Target sequence: MGNGEIVNGHGPLTLQKALDIARDNESGVDPSVYAFLQRELQSVWSKLLAQPDDYVFTRDEFGLFNYFRQQYDGNEVATKAVQRFWNHYRNADPASRG

Starting antibody Fv: VH: EVQLVESGGGLVKPGGSLKLSCTASGFTVGDSNMSWVRQTPEKRLEWVAFIPGGRKITYYPDTVKGRFTISRDNAENTLYLQMSSLKSEDTAIYYCARLELFAFAYWGLGTTLTVSS VL: DIQMTQSPSSLSASLGGRVTITCKASQDIKNAVAWYQHKPGKGPRLLIHYTAFLQPGIPSRFSGSGSGRDYSFSISNLEPEDVATYYCLQFYSGYSFGAGTKLELK

A model of the two together, with the target as the first chain:
């Protein structure tokens, strides 16, 4: 199996496009799209672990994290990062508090 | 406590089929990221199937794609691996595993498949 | 596909000693590495996650480090129960195990 654009079958992927593709597929999903999302998540997680008390997910990163969220159930670093994201989001848009 | 118990291994001829089962306790299979990983006679570990918690999508490496199918039955709290078109290189100990943070964090004791003419 | 080149394939060491096992990835894997212990008749046991984080219940004499493509796993103060085969796993893209390192006591 090739790498990059050939492996993905969709050309260069943005994060949102890859999430849309993954959410629209049932069984037999394109493993290259899953692998792309996995790599993006590991890159985000690496940034979080470099600043575990301070890093704030962007909205796109939070959407990616939520796609994989069951992987992180019970993890303290993830729990705190989610809390920081919501605190930031609430301060920026009070109507979205929940 | 988390426990995973595999069953269904045995001796199969090349081209044959076999279904493995993994009964779980201490957690809900349907909500968990689950996988099958095998150890070959050469002691290599190979991931062979993955099913994310709460989703229908399944993933396989090219070595087994089209021949193996991972599935689950949430009412029975059981994970399955349906294997077909078996080859001698599929001979291995097959482990059921639960993932946390993308790592295989909990494993069963394994069930042995031997593919031999 | 990401290859993990694990070295050495076997080790012999004395009780109380220290050993180090390495894995080199074919590309940067962003610290997405785990280390496993495997004994015959049992399932593998996760020791270290994300390069350096010990799993609950794992003694602190196990450690991990690395970045980029180069990762190391060490056991200090070797005990008889450490006789096992050890594997690295990358989970950056798909899943790939190293070939394993069999640890024996002298």
């Amino acid at each position: 199996m090739g790498n990059g654009e050939i492996v993905n079958g969709h050309g260069p992927l943005t994060l949102q496009k890859a999430l849309d593709i993954a959410r629209d597929n049932e069984s037999g999903v394109d493993p290259s799209v899953y692998a792309f999302l996995q790599r993006e998540l590991q890159s985000v997680w690496s940034k979080l672990l470099a600043q575990p008390d301070d890093y704030v997910f962007t909205r796109d990163e939070f959407g990616l994290f939520n796609y994989f969220r069951q992987q992180y159930d019970g993890n303290e670093v993830a729990t705190k990062a989610v809390q920081r994201f919501w605190n930031h989001y609430r301060n920026a848009d009070p109507a979205s508090r929940g | 406590e988390v426990q995973l118990v595999e069953s269904g291994g045995g001796l199969v001829k090349p081209g044959g089929s076999l279904k493995l089962s993994c009964t779980a306790s201490g957690f809900t299979v349907g909500d968990s990221n689950m996988s099958w990983v095998r150890q070959t006679p050469e002691k290599r570990l190979e991931w062979v199937a993955f099913i994310p918690g709460g989703r229908k999508i399944t993933y396989y490496p090219d070595t087994v794609k089209g021949r193996f199918t991972i599935s689950r039955d949430n009412a029975e709290n059981t994970l399955y691996l349906q294997m077909s078109s078996l080859k001698s290189e599929d001979t291995a100990i097959y482990y059921c595993a639960r993932l946390e943070l993308f790592a295989f964090a909990y494993w069963g004791l394994g069930t042995t498949l031997t593919v031999s003419s | 596909d990401i290859q993990m080149t694990q070295s050495p394939s076997s080790l012999s060491a004395s009780l109380g000693g220290r050993v180090t096992i390495t894995c080199k990835a074919s590309q940067d894997i962003k610290n997405a590495v785990a280390w496993y212990q495997h004994k015959p008749g049992k399932g593998p046991r996760l020791l270290i996650h994300y390069t350096a984080f010990l799993q609950p219940g794992i003694p602190s004499r196990f450690s991990g480090s690395g970045s980029g493509r180069d990762y190391s796993f060490s056991i200090s103060n070797l005990e008889p129960e450490d006789v096992a085969t050890y594997y690295c796993l990358q989970f950056y893209s798909g899943y790939s195990f190293g070939a394993g390192t069999k640890l024996e006591l002298k």

The target is peptide-N4-(N-acetyl-beta-glucosaminyl)asparagine amidase A from Botryosphaeriales, possibly a single domain of it. Binder residues are marked HC (heavy chain) or LC (light chain), and unmarked residues are the target's. Numbering is sequential along each chain.

The site is mostly helical, spanning Pro31 to Leu49 and Tyr67 to Tyr72, with a loop from Glu26 to Asp30 at one edge. HC CDR2 lies by that loop and Tyr34, HC CDR3 reaches between the helical stretches, and the LC faces Gln38 through Leu49.

All structures here are computed, and each reported change in binding is a structure prediction model's judgement of the interface, not a measurement. Each mutant is built on and compared with the baseline, the best design so far.

## Mutant 1

Phenylalanine goes in place of HC Tyr59, which packs against Tyr34, and arginine in place of LC Phe91, which rests on Gln42 and hydrogen-bonds to Gln38 through its backbone. Predicted affinity decreases sharply. HC Phe59 contacts Pro31 and Tyr34, but LC Arg91 has only a backbone bond to Gln42, and HC Phe102 loses Phe68. Trading a ring for a charge may unsettle the neighbouring packing.

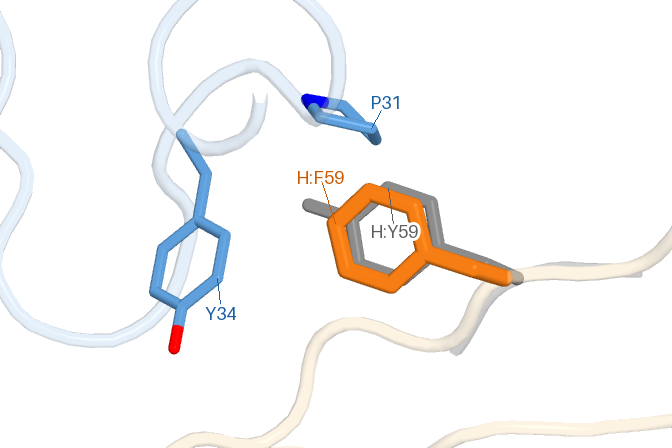
Phenylalanine in place of HC Tyr59 near Pro31 and Tyr34, with the old binder laid onto the new pose; old side chains are gray, new ones orange and target residues blue. Throughout, dashed lines are the polar contacts of just the one model drawn; the text counts only contacts that most of the models share.

## Mutant 2

Valine in place of HC Ile57, which touches Val29, is paired with arginine in place of LC Phe91, the ring on Gln42. This mutant is far less likely to bind, by the model, which finds no reliable pose. LC Arg91 is common to both setbacks and so is the likelier cause.

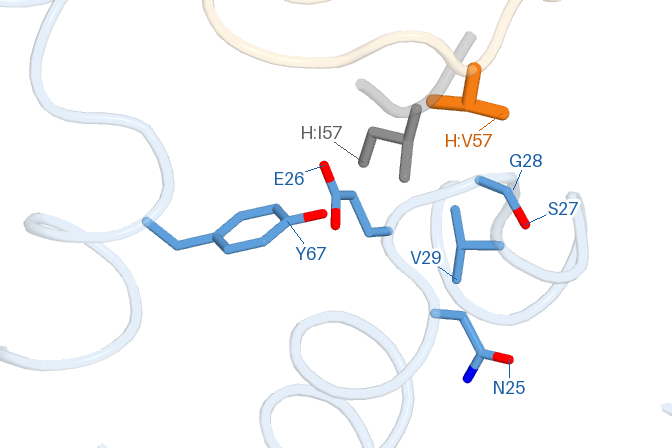
Valine in place of HC Ile57, beside Ser27, Gly28 and Val29.

## Mutant 3

Serine goes in place of HC Lys56, which grazes Ser27, and histidine in place of LC Phe53, which packs against Leu49. The modelled interface improves greatly, and this becomes the baseline. HC Ser56 bonds backbone to backbone with Ser27, HC Arg55 and HC Ile57 settle against that residue, and HC Tyr59 hydrogen-bonds to the Val29 backbone. LC His53 only brushes Leu49. A closer fit to the target loop plausibly explains the gain, though either substitution could be responsible.

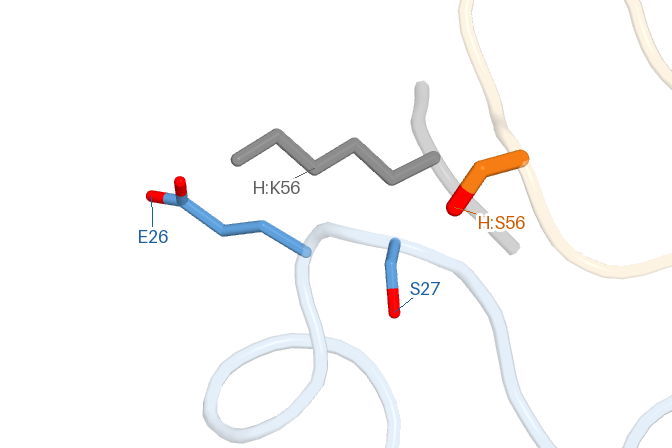
Serine in place of HC Lys56, with Glu26 and Ser27.

## Mutant 4

Proline in place of HC Leu101 accompanies arginine in place of LC Tyr50. The leucine packs on Tyr72 and bonds to Gln71 through its backbone; the tyrosine hydrogen-bonds to Gln42 and lies against Trp45 and Leu49. The pair is expected to hurt badly, and no dependable pose emerges. Proline lacks a backbone NH and constrains the loop, while arginine brings charge to a greasy patch, so both are suspects.

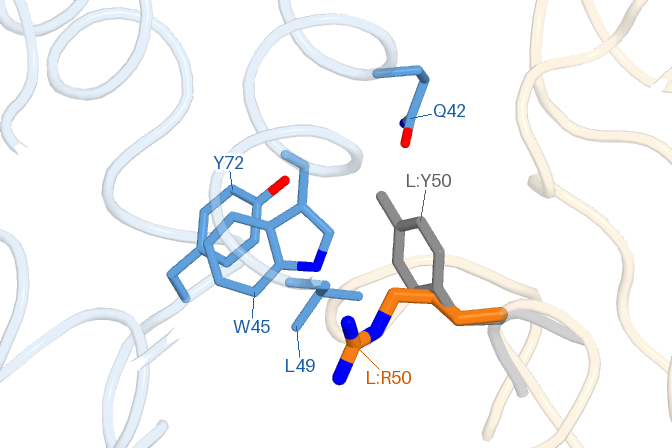
Arginine in place of LC Tyr50, laid onto the baseline pose near Gln42, Trp45, Leu49 and Tyr72.

## Mutant 5

Phenylalanine goes in place of both HC Arg55, which contacts Ser27 and Tyr67, and HC Leu101, next to Gln71 and Tyr72. The mutant is predicted to bind much more weakly. The rings find new partners, including Val29 and Tyr34 for HC Phe55 and Trp45 and Phe65 for HC Phe101. However, the pose shifts, HC Phe101 lacks the backbone bonds to Gln71, and HC Ile57 leaves Ser27. The added bulk seems to cost backbone alignment.

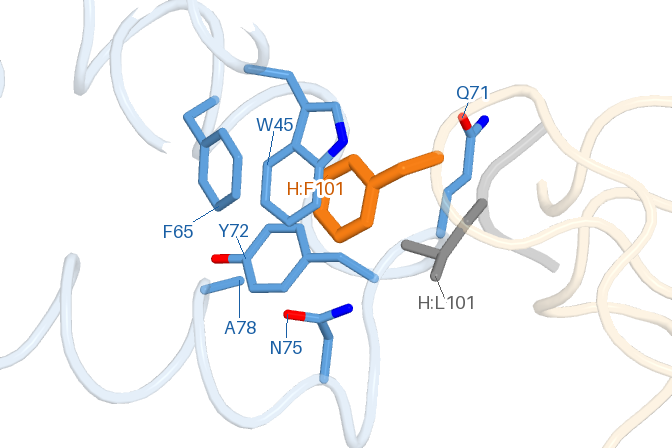
Phenylalanine in place of HC Leu101, among Trp45, Phe65, Gln71, Tyr72, Asn75 and Ala78.

## Mutant 6

Here glutamine stands in place of HC Asp31, which skims Gln70, and methionine in place of LC Ser93, which hydrogen-bonds to Arg39. The modelled interface deteriorates markedly. HC Gln31 gains a bond to Gln70, while LC Met93 packs against Ala35 and Arg39 without one. Losing the serine hydroxyl may matter, as may the weakened HC CDR2 contact with Ser27 and Gly28.

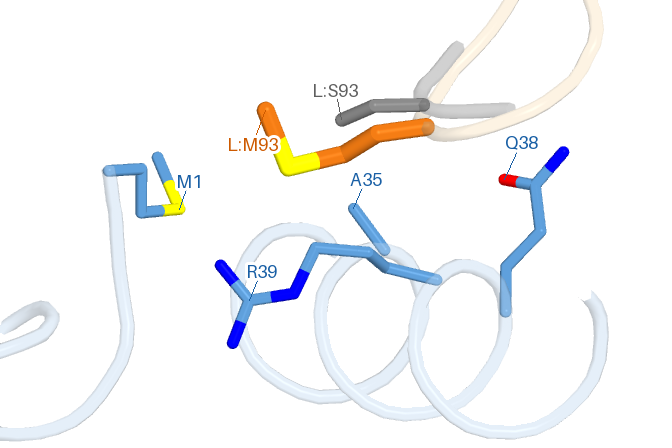
Methionine in place of LC Ser93, near Ala35, Gln38 and Arg39.

## Mutant 7

The substitutions are asparagine in place of HC Ile57, which lies along Ser27 to Val29, and tryptophan in place of LC Tyr50, the partner of Gln42, Trp45 and Leu49. Predicted affinity decreases steeply. HC Asn57 keeps the backbone bond to Ser27 but loses Val29. LC Trp50 adds Ser46 but gives up the Gln42 hydrogen bond, which extra ring surface may not repay.

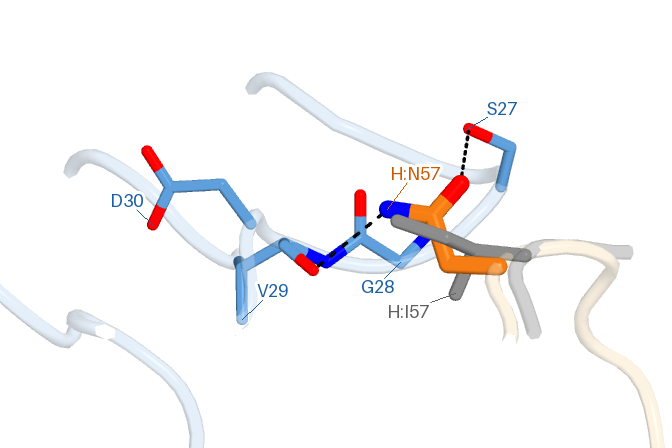
Asparagine in place of HC Ile57, along Ser27 to Asp30.

## Mutant 8

Leucine goes in place of HC Tyr59, which bonds to the Val29 backbone and packs on Pro31 and Tyr34, and phenylalanine in place of LC Tyr92, which lies against Arg39 and Gln42. The mutant is less likely to bind, by the model. Both new side chains preserve the packing, but the Val29 bond disappears, as does HC CDR2's backbone pairing with Ser27. The HC Tyr59 hydroxyl may help hold the two loops together.

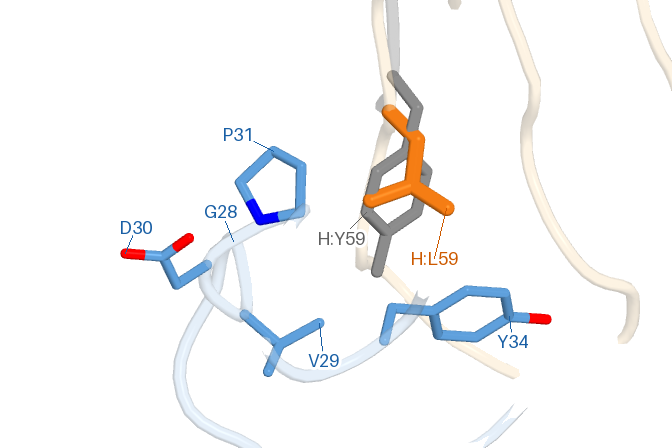
Leucine in place of HC Tyr59, with Val29, Pro31 and Tyr34.

## Mutant 9

Threonine in place of LC Tyr92 and glutamine in place of LC Ser93 alter neighbours that both contact Arg39, the first by packing and the second also by a hydrogen bond. Much weaker binding is predicted, with no trustworthy pose. Threonine probably cannot cover Arg39 and Gln42 as a ring does, and glutamine may be too long for the serine's position.

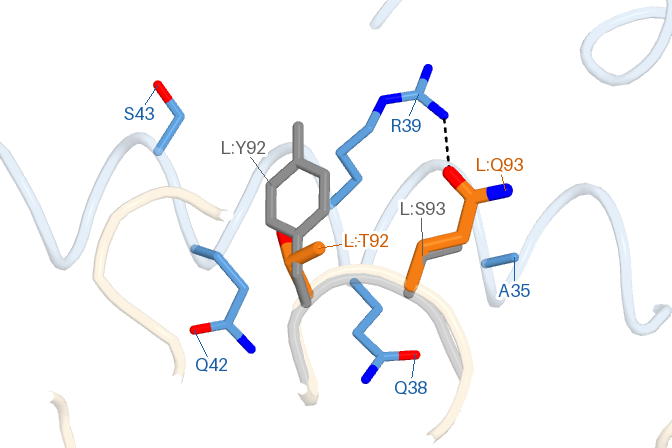
Threonine in place of LC Tyr92 and glutamine in place of LC Ser93, facing Gln38, Arg39 and Gln42.

## Mutant 10

Lysine returns in place of HC Ser56, the backbone partner of Ser27, and glycine goes in place of LC Lys30, which lightly touches Gln42, Ser43 and Ser46. Together they are expected to hurt considerably. HC Lys56 keeps the Ser27 bond, so that bond does not require serine, and LC Gly30 just brushes Ser46. The contacts do not explain so large a drop.

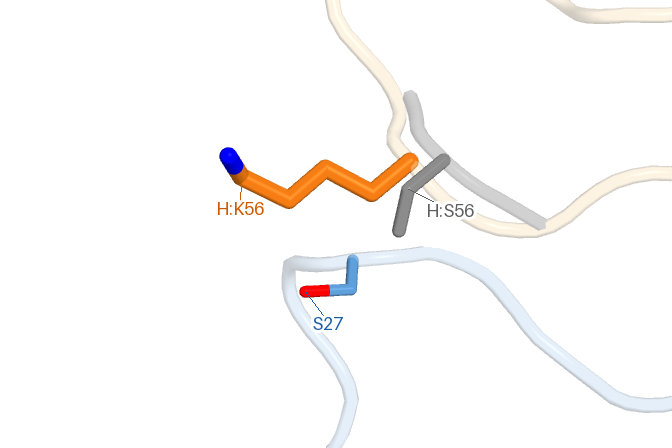
Lysine in place of HC Ser56, next to Ser27.

## Mutant 11

Methionine in place of HC Leu101, beside Gln71 and Tyr72, comes with arginine in place of LC Tyr92, which covers Arg39 and Gln42. Predicted affinity decreases greatly, and the model cannot place the binder with confidence. Methionine is the milder change; repulsion between LC Arg92 and Arg39 is the more plausible cause.

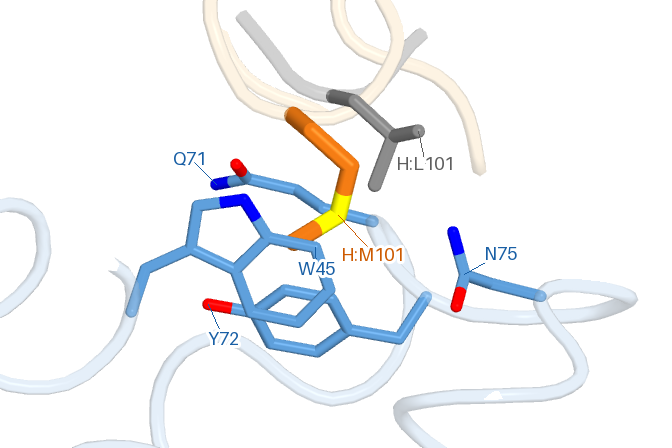
Methionine in place of HC Leu101, near Trp45, Gln71, Tyr72 and Asn75.

## Mutant 12

Glutamine goes in place of LC Tyr50, which spans Gln42, Trp45 and Leu49, and serine in place of LC Tyr95, which hardly reaches Gln38. By the model, binding becomes far less likely, and the pose is unresolved. Glutamine can hydrogen-bond but offers little nonpolar surface, and LC Tyr95 may support the binder's own loops.

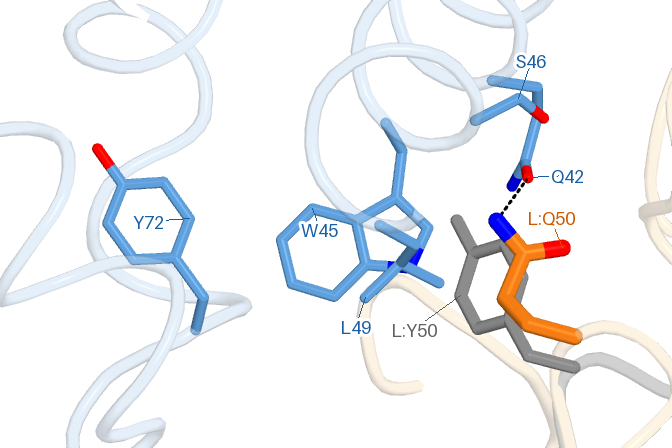
Glutamine in place of LC Tyr50, with Gln42, Trp45 and Leu49.

## Mutant 13

Serine goes in place of HC Phe102, which nestles among Gln38, Leu41, Phe68, Gln71 and Tyr72, and valine in place of LC Tyr95, at the fringe of Gln38. The modelled interface deteriorates severely, leaving no credible pose. Serine would leave the pocket between the helices largely empty, which likely accounts for much of the loss.

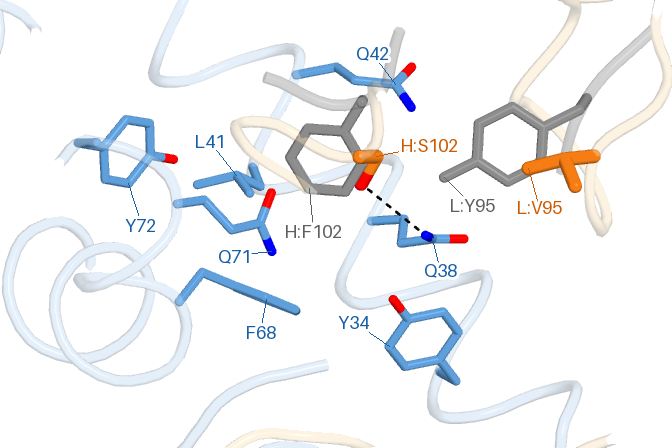
Serine in place of HC Phe102 and valine in place of LC Tyr95, around Gln38, Leu41, Phe68 and Tyr72.

## Mutant 14

This mutant has serine in place of HC Asp31, marginally touching Gln70, and glutamine in place of LC Lys30, marginally touching Gln42, Ser43 and Ser46. It is predicted to bind far more weakly. HC Ser31 grazes Gln70 and Asp73, and LC Gln30 grazes Ser43. Both substitutions remove a charge, but these faint contacts give no clear explanation.

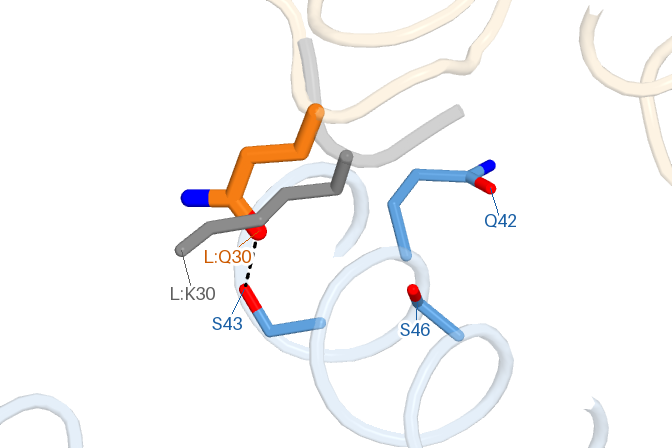
Glutamine in place of LC Lys30, near Gln42, Ser43 and Ser46.

## Mutant 15

Phenylalanine in place of HC Tyr59 joins tryptophan in place of LC Tyr50. These tyrosines hydrogen-bond to the Val29 backbone and to Gln42, respectively. Predicted affinity decreases by a wide margin. The new rings retain their packing, but those bonds vanish, the pose moves, and HC Ile57 unpairs from Ser27. The hydroxyls appear to position the binder in a way rings alone cannot.

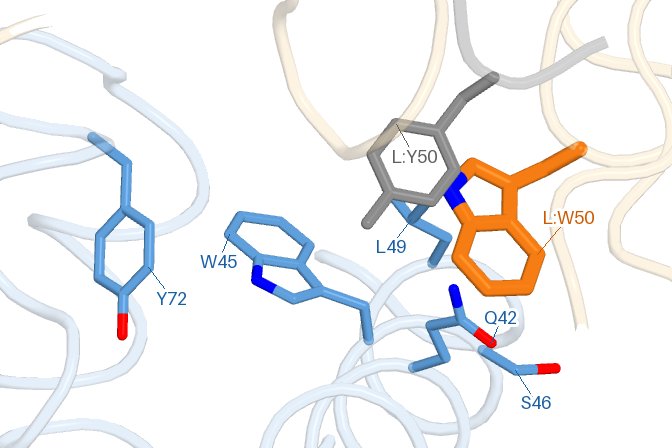
Tryptophan in place of LC Tyr50, against Gln42, Trp45, Ser46 and Leu49.

## Mutant 16

Valine goes in place of HC Ile57, which runs along Ser27 to Val29, and methionine in place of HC Leu101, which contacts Gln71 and Tyr72. The mutant is predicted to bind more tightly and becomes the baseline. HC Val57 packs only on Gly28 but keeps its Ser27 backbone bond. HC Met101 reaches Trp45 and Asn75 while holding Gln71 and Tyr72, and LC Tyr50 gains a bond to Tyr72.

Flexible methionine may fill space that rigid phenylalanine reached only with a shifted pose, although the credit cannot be divided. The result also points to the arginines as the trouble in mutants 2 and 11.

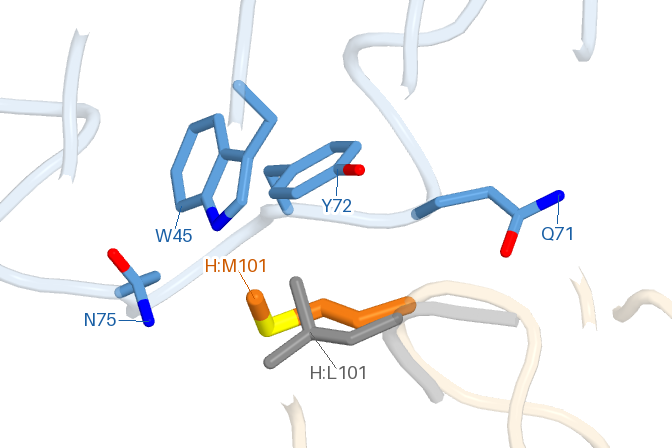
Methionine in place of HC Leu101, among Trp45, Gln71, Tyr72 and Asn75.

## Mutant 17

Isoleucine goes in place of LC Tyr50, now bonded to Gln42 and Tyr72, and glutamate in place of LC Tyr92, which rests on Arg39 and Gln42. The combination is expected to hurt greatly, and yields no convincing pose. Isoleucine cannot make the tyrosine's hydrogen bonds, and any attraction between glutamate and Arg39 seems insufficient to offset the missing rings.

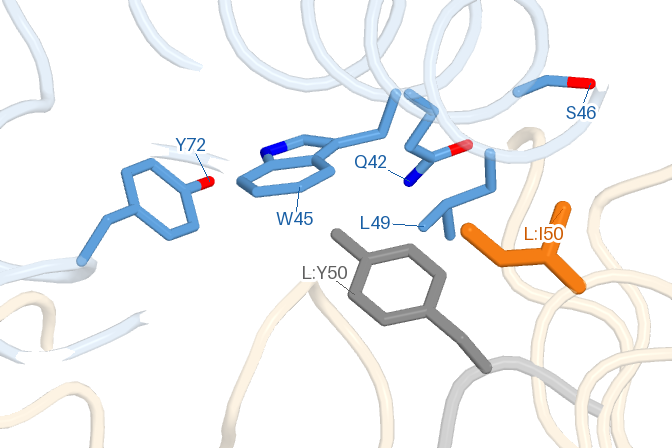
Isoleucine in place of LC Tyr50, with Gln42, Trp45, Leu49 and Tyr72.

## Mutant 18

Glutamine in place of HC Asp31, whose backbone now bonds to Gln70, accompanies asparagine in place of LC Tyr50, which links Gln42, Trp45, Leu49 and Tyr72. The modelled interface deteriorates substantially. HC Gln31 bonds to Gln70, and LC Asn50 keeps the Gln42 bond and touches Leu49, but loses Trp45 and Tyr72. A small polar group probably cannot bridge the helices.

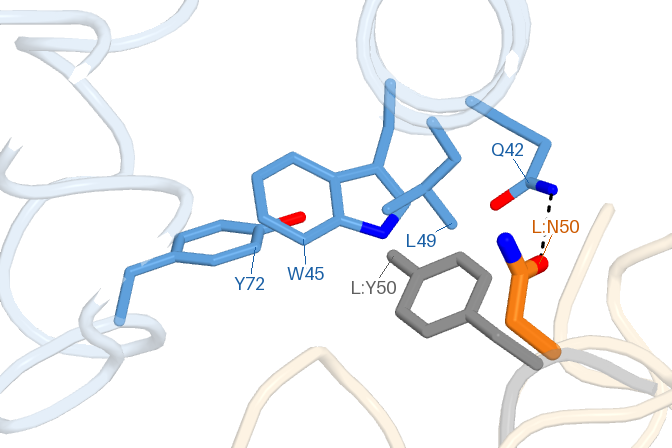
Asparagine in place of LC Tyr50, near Gln42, Trp45, Leu49 and Tyr72.

## The resulting design and its site

The best design is mutant 16: VH: EVQLVESGGGLVKPGGSLKLSCTASGFTVGDSNMSWVRQTPEKRLEWVAFIPGGRSVTYYPDTVKGRFTISRDNAENTLYLQMSSLKSEDTAIYYCARLEMFAFAYWGLGTTLTVSS VL: DIQMTQSPSSLSASLGGRVTITCKASQDIKNAVAWYQHKPGKGPRLLIHYTAHLQPGIPSRFSGSGSGRDYSFSISNLEPEDVATYYCLQFYSGYSFGAGTKLELK

It carries HC Ser56, HC Val57, HC Met101 and LC His53. Its interface is modelled with confidence, and it is predicted to bind much more tightly than the starting Fv.

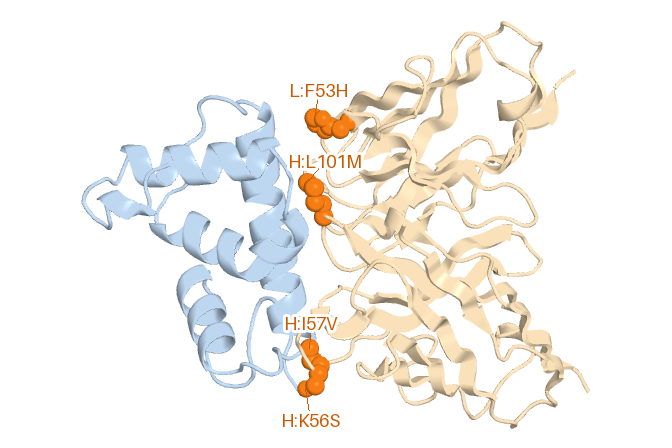
The final complex, with the target pale blue, the binder pale orange and side chains that differ from the start as orange spheres.

Because substitutions came in pairs, each preference is an inference. Between the helices, the predictions favor an aromatic HC Phe102 against Leu41, Phe68 and Tyr72, beside a flexible nonpolar residue at HC 101 that preserves backbone bonds to Gln71. They favor tyrosine at LC 50, combining a ring for Trp45 and Leu49 with a hydroxyl for Gln42 and Tyr72. Along Gln38 to Gln42, they favor rings at LC 91 and LC 92 and a small hydrogen-bonding side chain at LC 93.

At the target loop, the favored arrangement has serine at HC 56 and a branched aliphatic residue at HC 57, their backbones paired with Ser27, and HC Tyr59 bonded to Val29.

The predictions argue against charges replacing the LC rings, loss of the HC Tyr59 or LC Tyr50 hydroxyl, and proline or a bulky ring at HC 101. Even the peripheral HC Asp31 and LC Lys30 seem best retained. Added contacts are not expected to help when they displace the backbone bonds to Ser27 and Gln71.